Recognition of a DUF2489 domain by a small helical binder

An exposed aromatic ring offers a binder a broad nonpolar surface, but the polar groups around it must find new partners if they are stripped of water. A site on a DUF2489 domain-containing protein from Pseudomonadota posed this problem, with tryptophan and phenylalanine rings set among charged side chains and an open stretch of loop. The structures and outcomes described here were all computed, with no measurement of affinity behind them.

Target sequence: MDKPDWVTNEASWIKTCKKVVARARDLEENRIGVIVCAREMCKLAFWLRAEDDQDFKVFRDIDSDSAHLPAGQERQRWAQSALQREDVKIAEVENAWHSAAIKAAQSLKQKYESHEKHT

Starting binder, 90 residues: SVEEKKKEFEKKLNNLGENAKNMSASEIKARIEELRKAFGKLYMVLPEKTGEKLRFKYIKVLKPVYEYALAEIGEKDLLRYIAKIISWLE

Structure prediction before any mutation:
Amino acid sequence: MDKPDWVTNEASWIKTCKKVVARARDLEENRIGVIVCAREMCKLAFWLRAEDDQDFKVFRDIDSDSAHLPAGQERQRWAQSALQREDVKIAEVENAWHSAAIKAAQSLKQKYESHEKHT
Amino acid sequence: SVEEKKKEFEKKLNNLGENAKNMSASEIKARIEELRKAFGKLYMVLPEKTGEKLRFKYIKVLKPVYEYALAEIGEKDLLRYIAKIISWLE
Repeated sequence: MDKPDWVTNEASWIKTCKKVVARARDLEENRIGVIVCAREMCKLAFWLRAEDDQDFKVFRDIDSDSAHLPAGQERQRWAQSALQREDVKIAEVENAWHSAAIKAAQSLKQKYESHEKHT
Repeated sequence: SVEEKKKEFEKKLNNLGENAKNMSASEIKARIEELRKAFGKLYMVLPEKTGEKLRFKYIKVLKPVYEYALAEIGEKDLLRYIAKIISWLE
């Protein structure tokens, strides 16, 4: 992805692009779940002014389906019995979206990894 | 200008912090969404140090707004929304 003309802080642009690639890899390698990845990708799409990208839209749809679920750090404030019930719902959402999320992540990784040059 | 937009953002941010107790849940959410969009336009065009200072200022205002909403409004959707924005900034 070439730097847009509206960007004047190239360092922040590059850092944000690298985060897209890193989150895509984290999902592919099972370091984060689908819901957590979607939440991060929505943030990154907003900073990149790329919310209209169809691959980022996949993650926006996942976030919309899962915003109420305790998939992130908020879990620490939940009773364990409540988490056990909610984890069934979390698994259902993640299973339903897993294939679409991986495909979108791989596409975004390809779009944004041009900023990860080897010497 | 970018400096004028930064000053406008800071003014609106301070207004939210000072007046949240006089706002409904939907008003707070609308103001934060407006601020989110404005911040996104600034962050990629500000110098790195200036952008980071603005980001910390934004977090510093949102956290008391979250605490007020938790204590006095109690609406789950609003609380989730504010927490999401704070998480995006941190």

At the outset, the binder's second and fourth helices lay against target F46 and W47. The binder loop following the second helix ran alongside target T8 and N9. Each step altered the working design, the best found up to that point, and was compared with it.

With V45M, E48L and R80K introduced, the predicted affinity fell sharply. In the binder, V45 had hydrogen-bonded through its backbone to target T8, E48 on the third helix had grazed target N9, and R80 on the fourth had rested against target H68. The variant could not be placed reliably on the target, and no single replacement could be blamed.

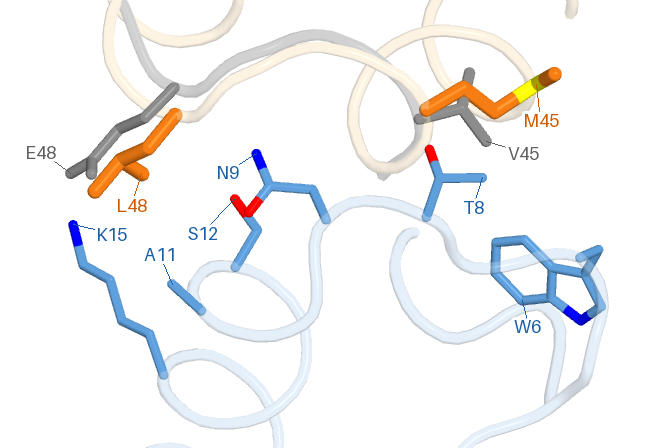
V45M and E48L near target W6, T8, N9 and K15, with old side chains in gray, new ones in orange and target residues in blue. Here and below, any dashes link polar atoms that lie close in one sampled model; the text counts only contacts that most of the models share.

As for L89V, modelled binding suffered. The leucine, on the binder's fourth helix, had leaned on target W47, and with valine the binding geometry became uncertain. The shorter side chain may have failed to reach the ring.

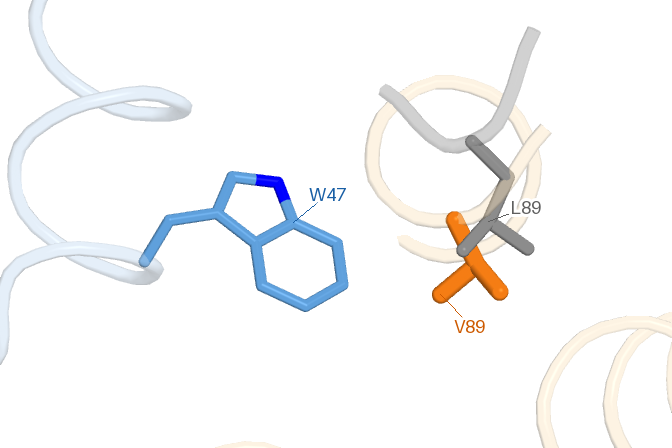
L89V beside target W47.

The computed verdict on M44P was little change. This methionine in the binder loop had touched target W6, S12, W13, T16 and W47 while pairing its backbone with T8 and N9. Proline, which has no amide hydrogen to donate, kept only the W6 contact, and binder V45 and L46 lost their backbone hydrogen bonds. The binder shifted, however, and its R36 formed a salt bridge with target E51, which may have compensated. The working design was retained.

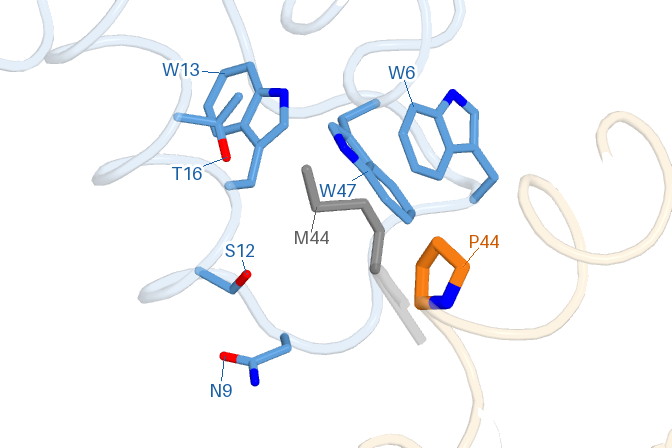
M44P among target W6, N9, S12, W13, T16 and W47.

In the case of L46A, affinity was expected to stay about level. The loop leucine's backbone hydrogen bond to target N9 faded to a glancing contact. Binder M44 gained target V7, while binder K41 stopped resting against target R49. The leucine side chain seemed dispensable, but alanine offered no advantage and was not kept.

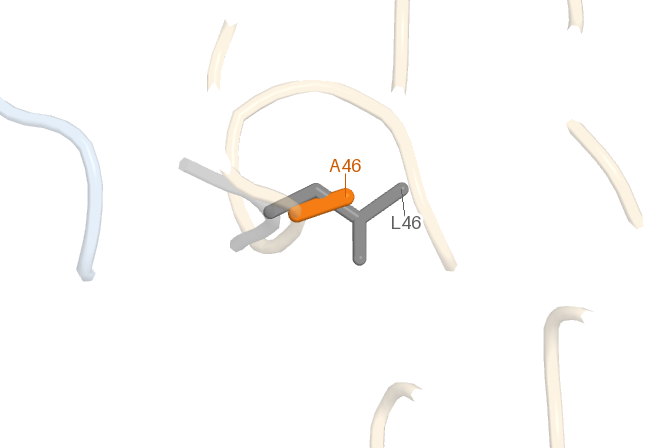
L46A, with no target residue close enough to be drawn.

Under L46N, the predicted interface became weaker. No dependable pose emerged to show what became of the bond to target N9. Since alanine had been tolerated, lost bulk was an unlikely cause; asparagine may instead have favored a different loop conformation.

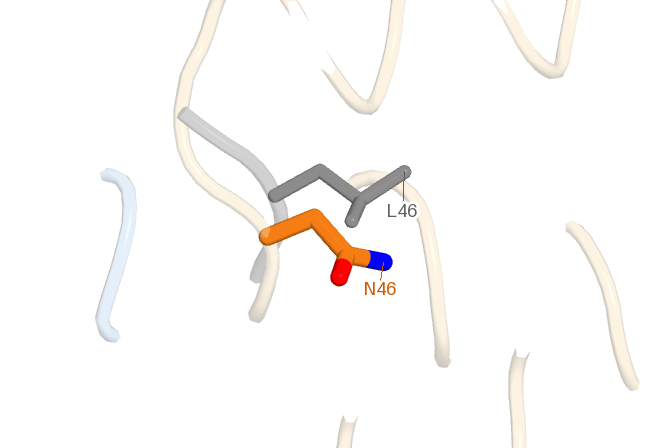
L46N, with no target residue near enough to appear.

The model suggested that F39M enhanced recognition of the target. On the binder's second helix, methionine lay against target W47 as phenylalanine had, and binder W88 gained a backbone hydrogen bond with that same residue. A flexible chain plausibly let the neighboring groups settle around the indole better than a rigid ring did. F39M entered the working design.

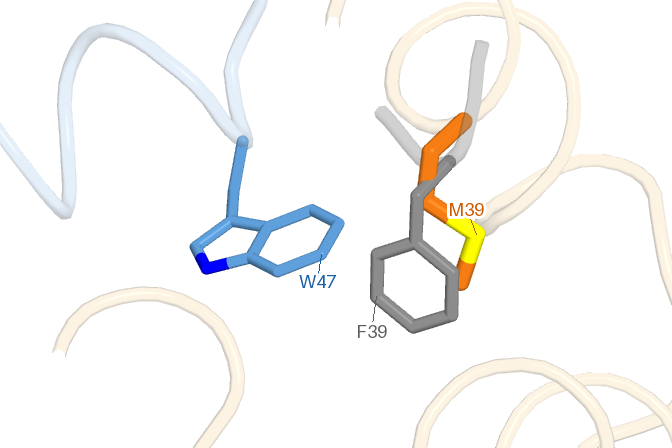
F39M beside target W47.

With P47K introduced, computed affinity dropped steeply. This proline in the binder loop had only brushed target N9, yet the lysine variant had no trustworthy placement. So slight a contact did not explain the loss, and the proline may have served mainly to hold the loop in shape.

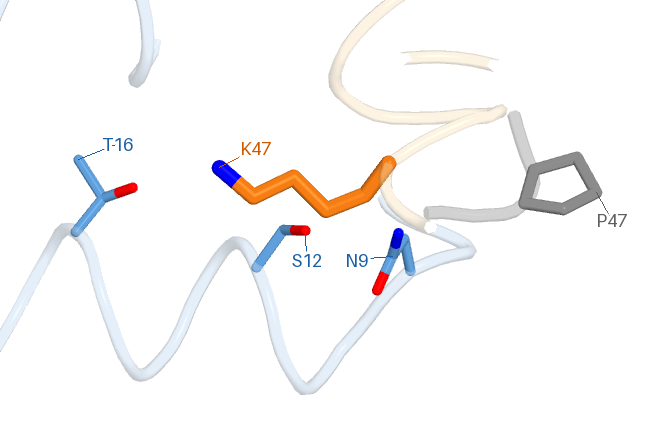
P47K laid onto the earlier design's pose, near target N9, S12 and T16.

When R36Y, K41D and V45L were made together, predicted binding suffered badly. On the binder's second helix, tyrosine preserved the contact of R36 with target F46, but aspartate lost the backbone hydrogen bond of K41 to target R49, despite its complementary charge. Leucine merely skimmed target W6 and T8, where valine had been in contact and hydrogen-bonded. Binder E48 gained a salt bridge to target K15, while binder W88 lost its hold on F46 and W47. The damage could not be assigned to one replacement.

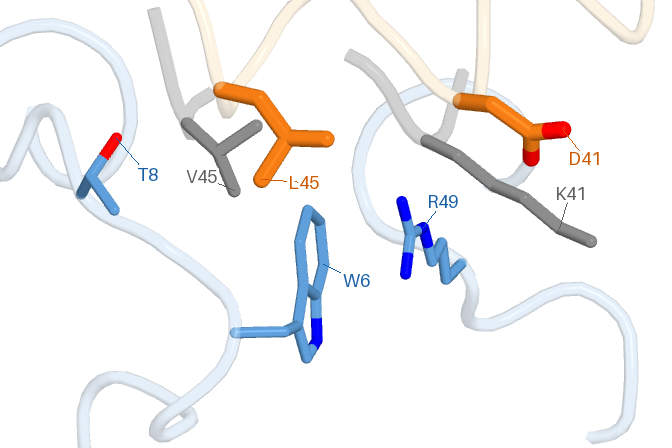
V45L and K41D near target W6, T8 and R49.

The computed verdict on V45P was a large improvement. Like valine, proline lay against target W6 and kept the backbone hydrogen bond to T8. Binder E48 closed on target N9, although binder L46 gave up its bond to that residue. With contacts so similar, the likely benefit was conformational: the proline ring restricts the backbone and may have preorganized the loop for binding. V45P was carried forward.

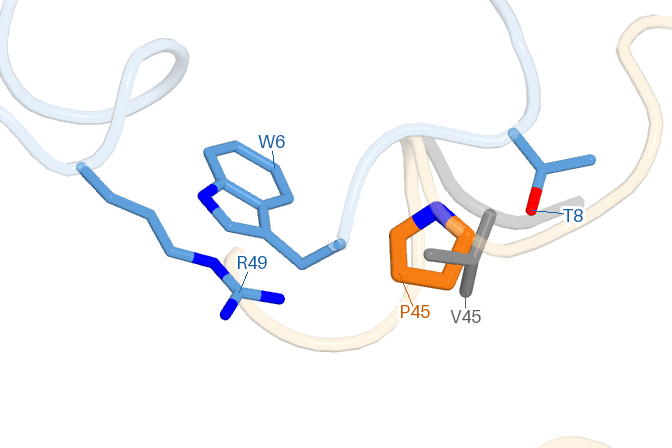
V45P near target W6, T8 and R49.

In the case of M44E, affinity was predicted to remain much the same. Glutamate gave up target S12, W13, T16 and W47, stayed against W6 and V7, and hydrogen-bonded to T8 and the backbone of T8 and N9. The binder moved, so that its R36 paired with target E51, its Y43 bonded to R49 and its P45 met F46. Meanwhile binder M39 and Y43 left W47, and P45 lost its bond to T8. As with proline here, a different arrangement apparently offset the losses. Methionine stayed.

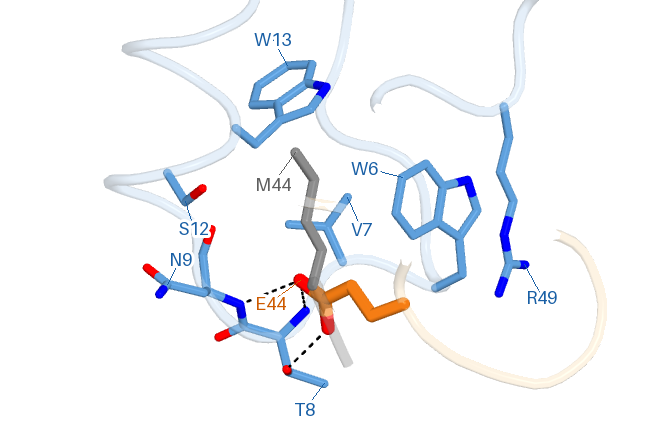
M44E among target W6, V7, T8, N9, S12, W13 and R49.

Under L89K, the modelled interface became much weaker. Leucine had covered part of target W47, and with lysine no convincing complex was found. Lysine can interact favorably with an aromatic face, but here the cost of removing water from its charge may have dominated.

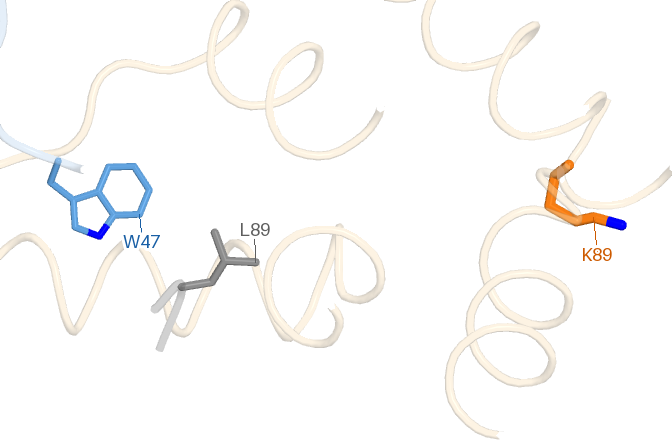
L89K laid onto the earlier design's pose, beside target W47.

The model suggested that L89F hindered recognition, even though phenylalanine kept the contact with target W47 and added F46. The contacts alone did not account for this. Taken with valine and lysine, the result implied a need for leucine's particular size and shape as well as its nonpolar character.

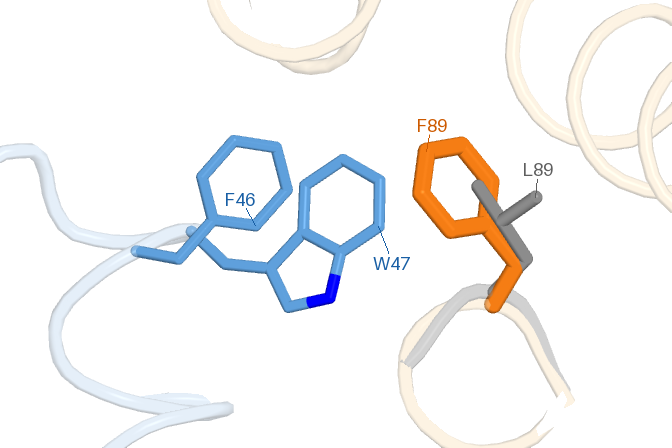
L89F beside target F46 and W47.

With M39Q, K41R and M44L introduced, predicted affinity fell a long way. The original binder residues had engaged target W47, R49 and the surface around W6 and W13, respectively, and the variant's position could not be established. A polar amide beside W47 was one plausible liability, but the three effects were inseparable.

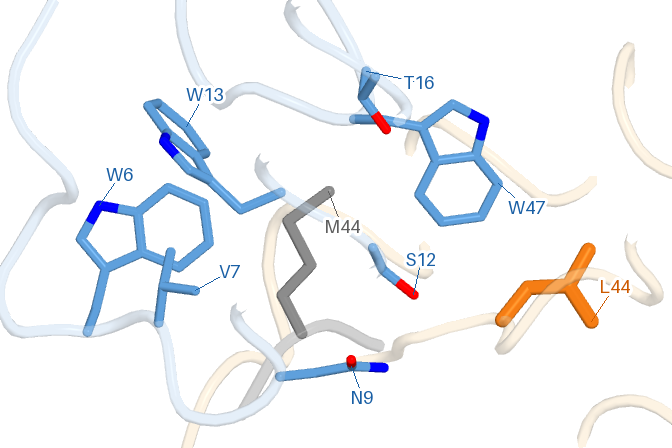
M44L laid onto the earlier design's pose, among target W6, V7, N9, S12, W13, T16 and W47.

As for E3M, E48K and Y58F together, computed binding improved. Binder positions 3 and 58, on the first and third helices, had no lasting target contact before or after, and lysine at 48 lay against target N9 as glutamate had. Elsewhere binder R36 gained the salt bridge to target E51 and binder R55 reached W47, while M44 lost T16. The benefit may have come indirectly, through altered charge or helix packing. All three replacements joined the working design, with the credit undivided.

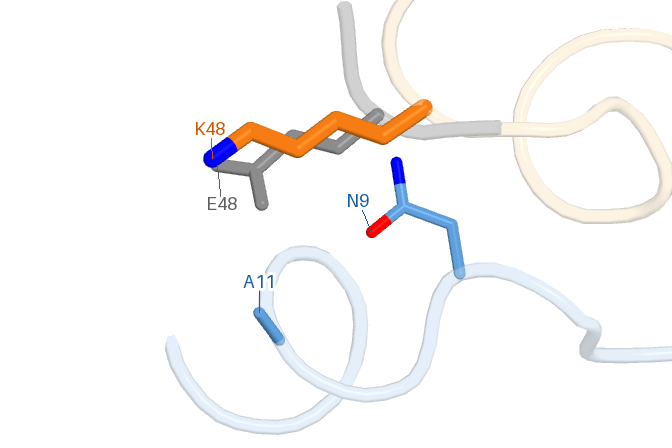
E48K near target N9 and A11.

The predicted verdict on W88M was a severe loss. From the binder's fourth helix, tryptophan had spanned target C42, K43 and F46 and formed a backbone hydrogen bond with W47; methionine retained only K43 and F46. Binder R80 left target A67 and H68, and the R36 salt bridge broke. New contacts from binder M44 to T16 and S87 to K43 did not make up the difference. The broad, rigid indole had probably seated this whole side of the binder.

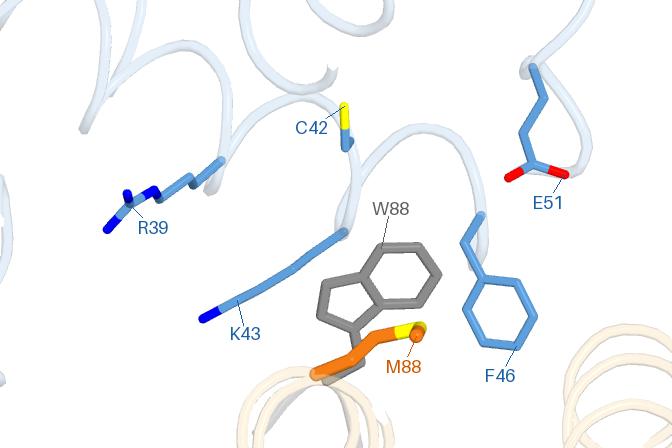
W88M among target R39, C42, K43, F46 and E51.

In the case of M39V, Y43V and P45L, affinity was expected to decrease greatly. Valine at binder position 39 scarcely reached target F46 and W47, both of which methionine had contacted, while valine at 43 still touched W47 as tyrosine had. Leucine kept proline's contact with W6 but lost the bond to T8. Binder K48 and R80 also withdrew from N9 and A67. Shorter side chains and a looser loop could each have contributed.

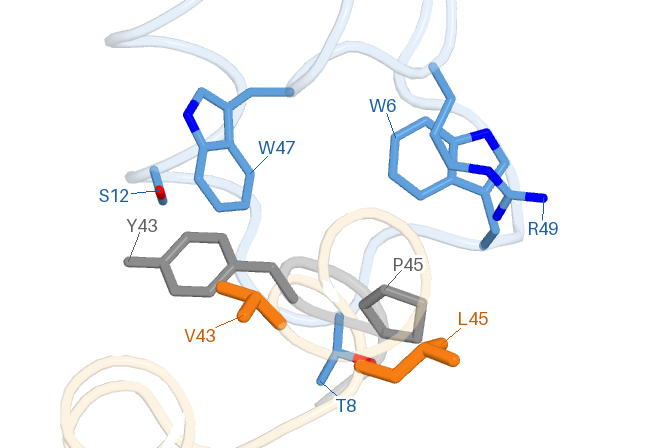
P45L and Y43V near target W6, T8, S12, W47 and R49.

Under R36H, K41Q and P45K, the computed interface became far weaker. Histidine remained against target F46 but lost the salt bridge to E51, whereas glutamine reproduced the contacts of K41 with R49. Lysine at 45 abandoned W6 and T8 and brought a positive charge close to target R49. Binder M44 and L46 recovered T16 and N9, but K48, R55 and R80 lost contacts. Repulsion and the broken ion pair were reasonable suspects, though neither was tested alone.

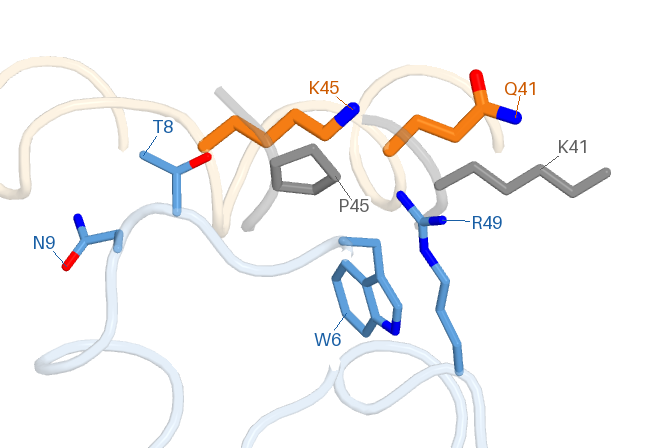
P45K and K41Q near target W6, T8, N9 and R49.

The model suggested that Y43F, M44I and L89F greatly hindered recognition. Phenylalanine at 43 still met target W47, and at 89 it again touched F46 and W47. Of methionine's many partners, isoleucine kept only W6 and a backbone bond to T8. Binder M39 lost W47 and P45 lost W6 and T8, although binder K84 gained a salt bridge to target D63. L89F had already been unfavorable alone, and branching at 44 may have further displaced the loop.

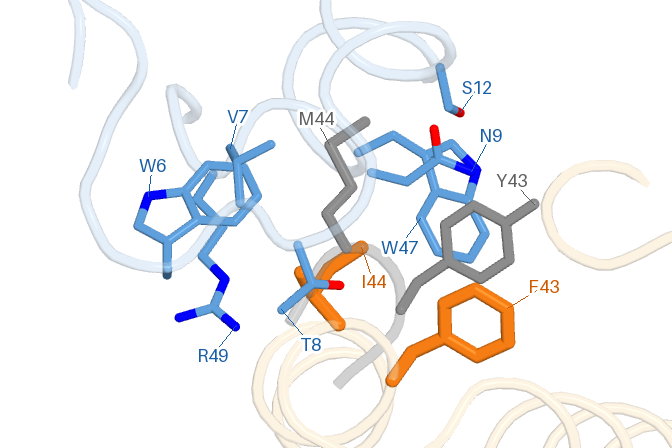
M44I and Y43F among target W6, V7, T8, N9, S12, W47 and R49.

The best design overall carried E3M, F39M, V45P, E48K and Y58F. It was predicted to bind far better than the starting binder, with a confidently modelled interface.

Final binder: SVMEKKKEFEKKLNNLGENAKNMSASEIKARIEELRKAMGKLYMPLPKKTGEKLRFKFIKVLKPVYEYALAEIGEKDLLRYIAKIISWLE

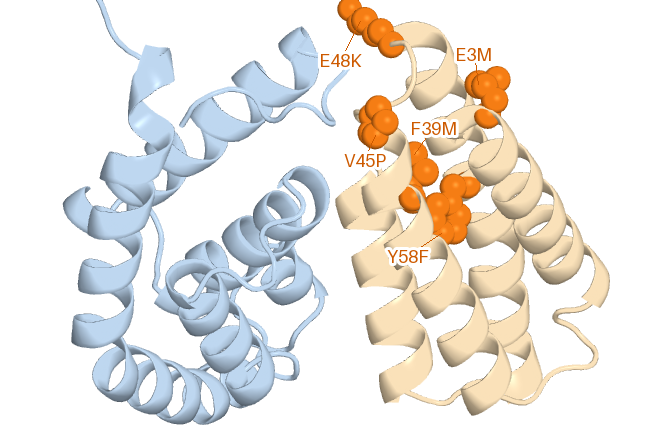
The whole final complex, with the target pale blue, the binder pale orange and the side chains that differ from the start shown as orange spheres.

For this target, the predictions favored a closely fitted, largely nonpolar cover over F46 and W47: flexible methionine at binder position 39, broad tryptophan at 88 and leucine at 89, with Y43 and R55 also against W47. Along target W6 to N9, they favored a restrained loop, with proline at binder positions 45 and 47 and backbone groups free to hydrogen-bond. Methionine at 44 made extensive contacts, although proline and glutamate scored similarly in shifted poses. At the polar edges, the preferred design paired binder R36 with target E51 and set binder K41 against R49. The predictions disfavored a smaller, bulkier or charged residue at 89, methionine at 88, asparagine at 46 and lysine at 47, and gave more tentative warning against a positive charge at 45, close to target R49.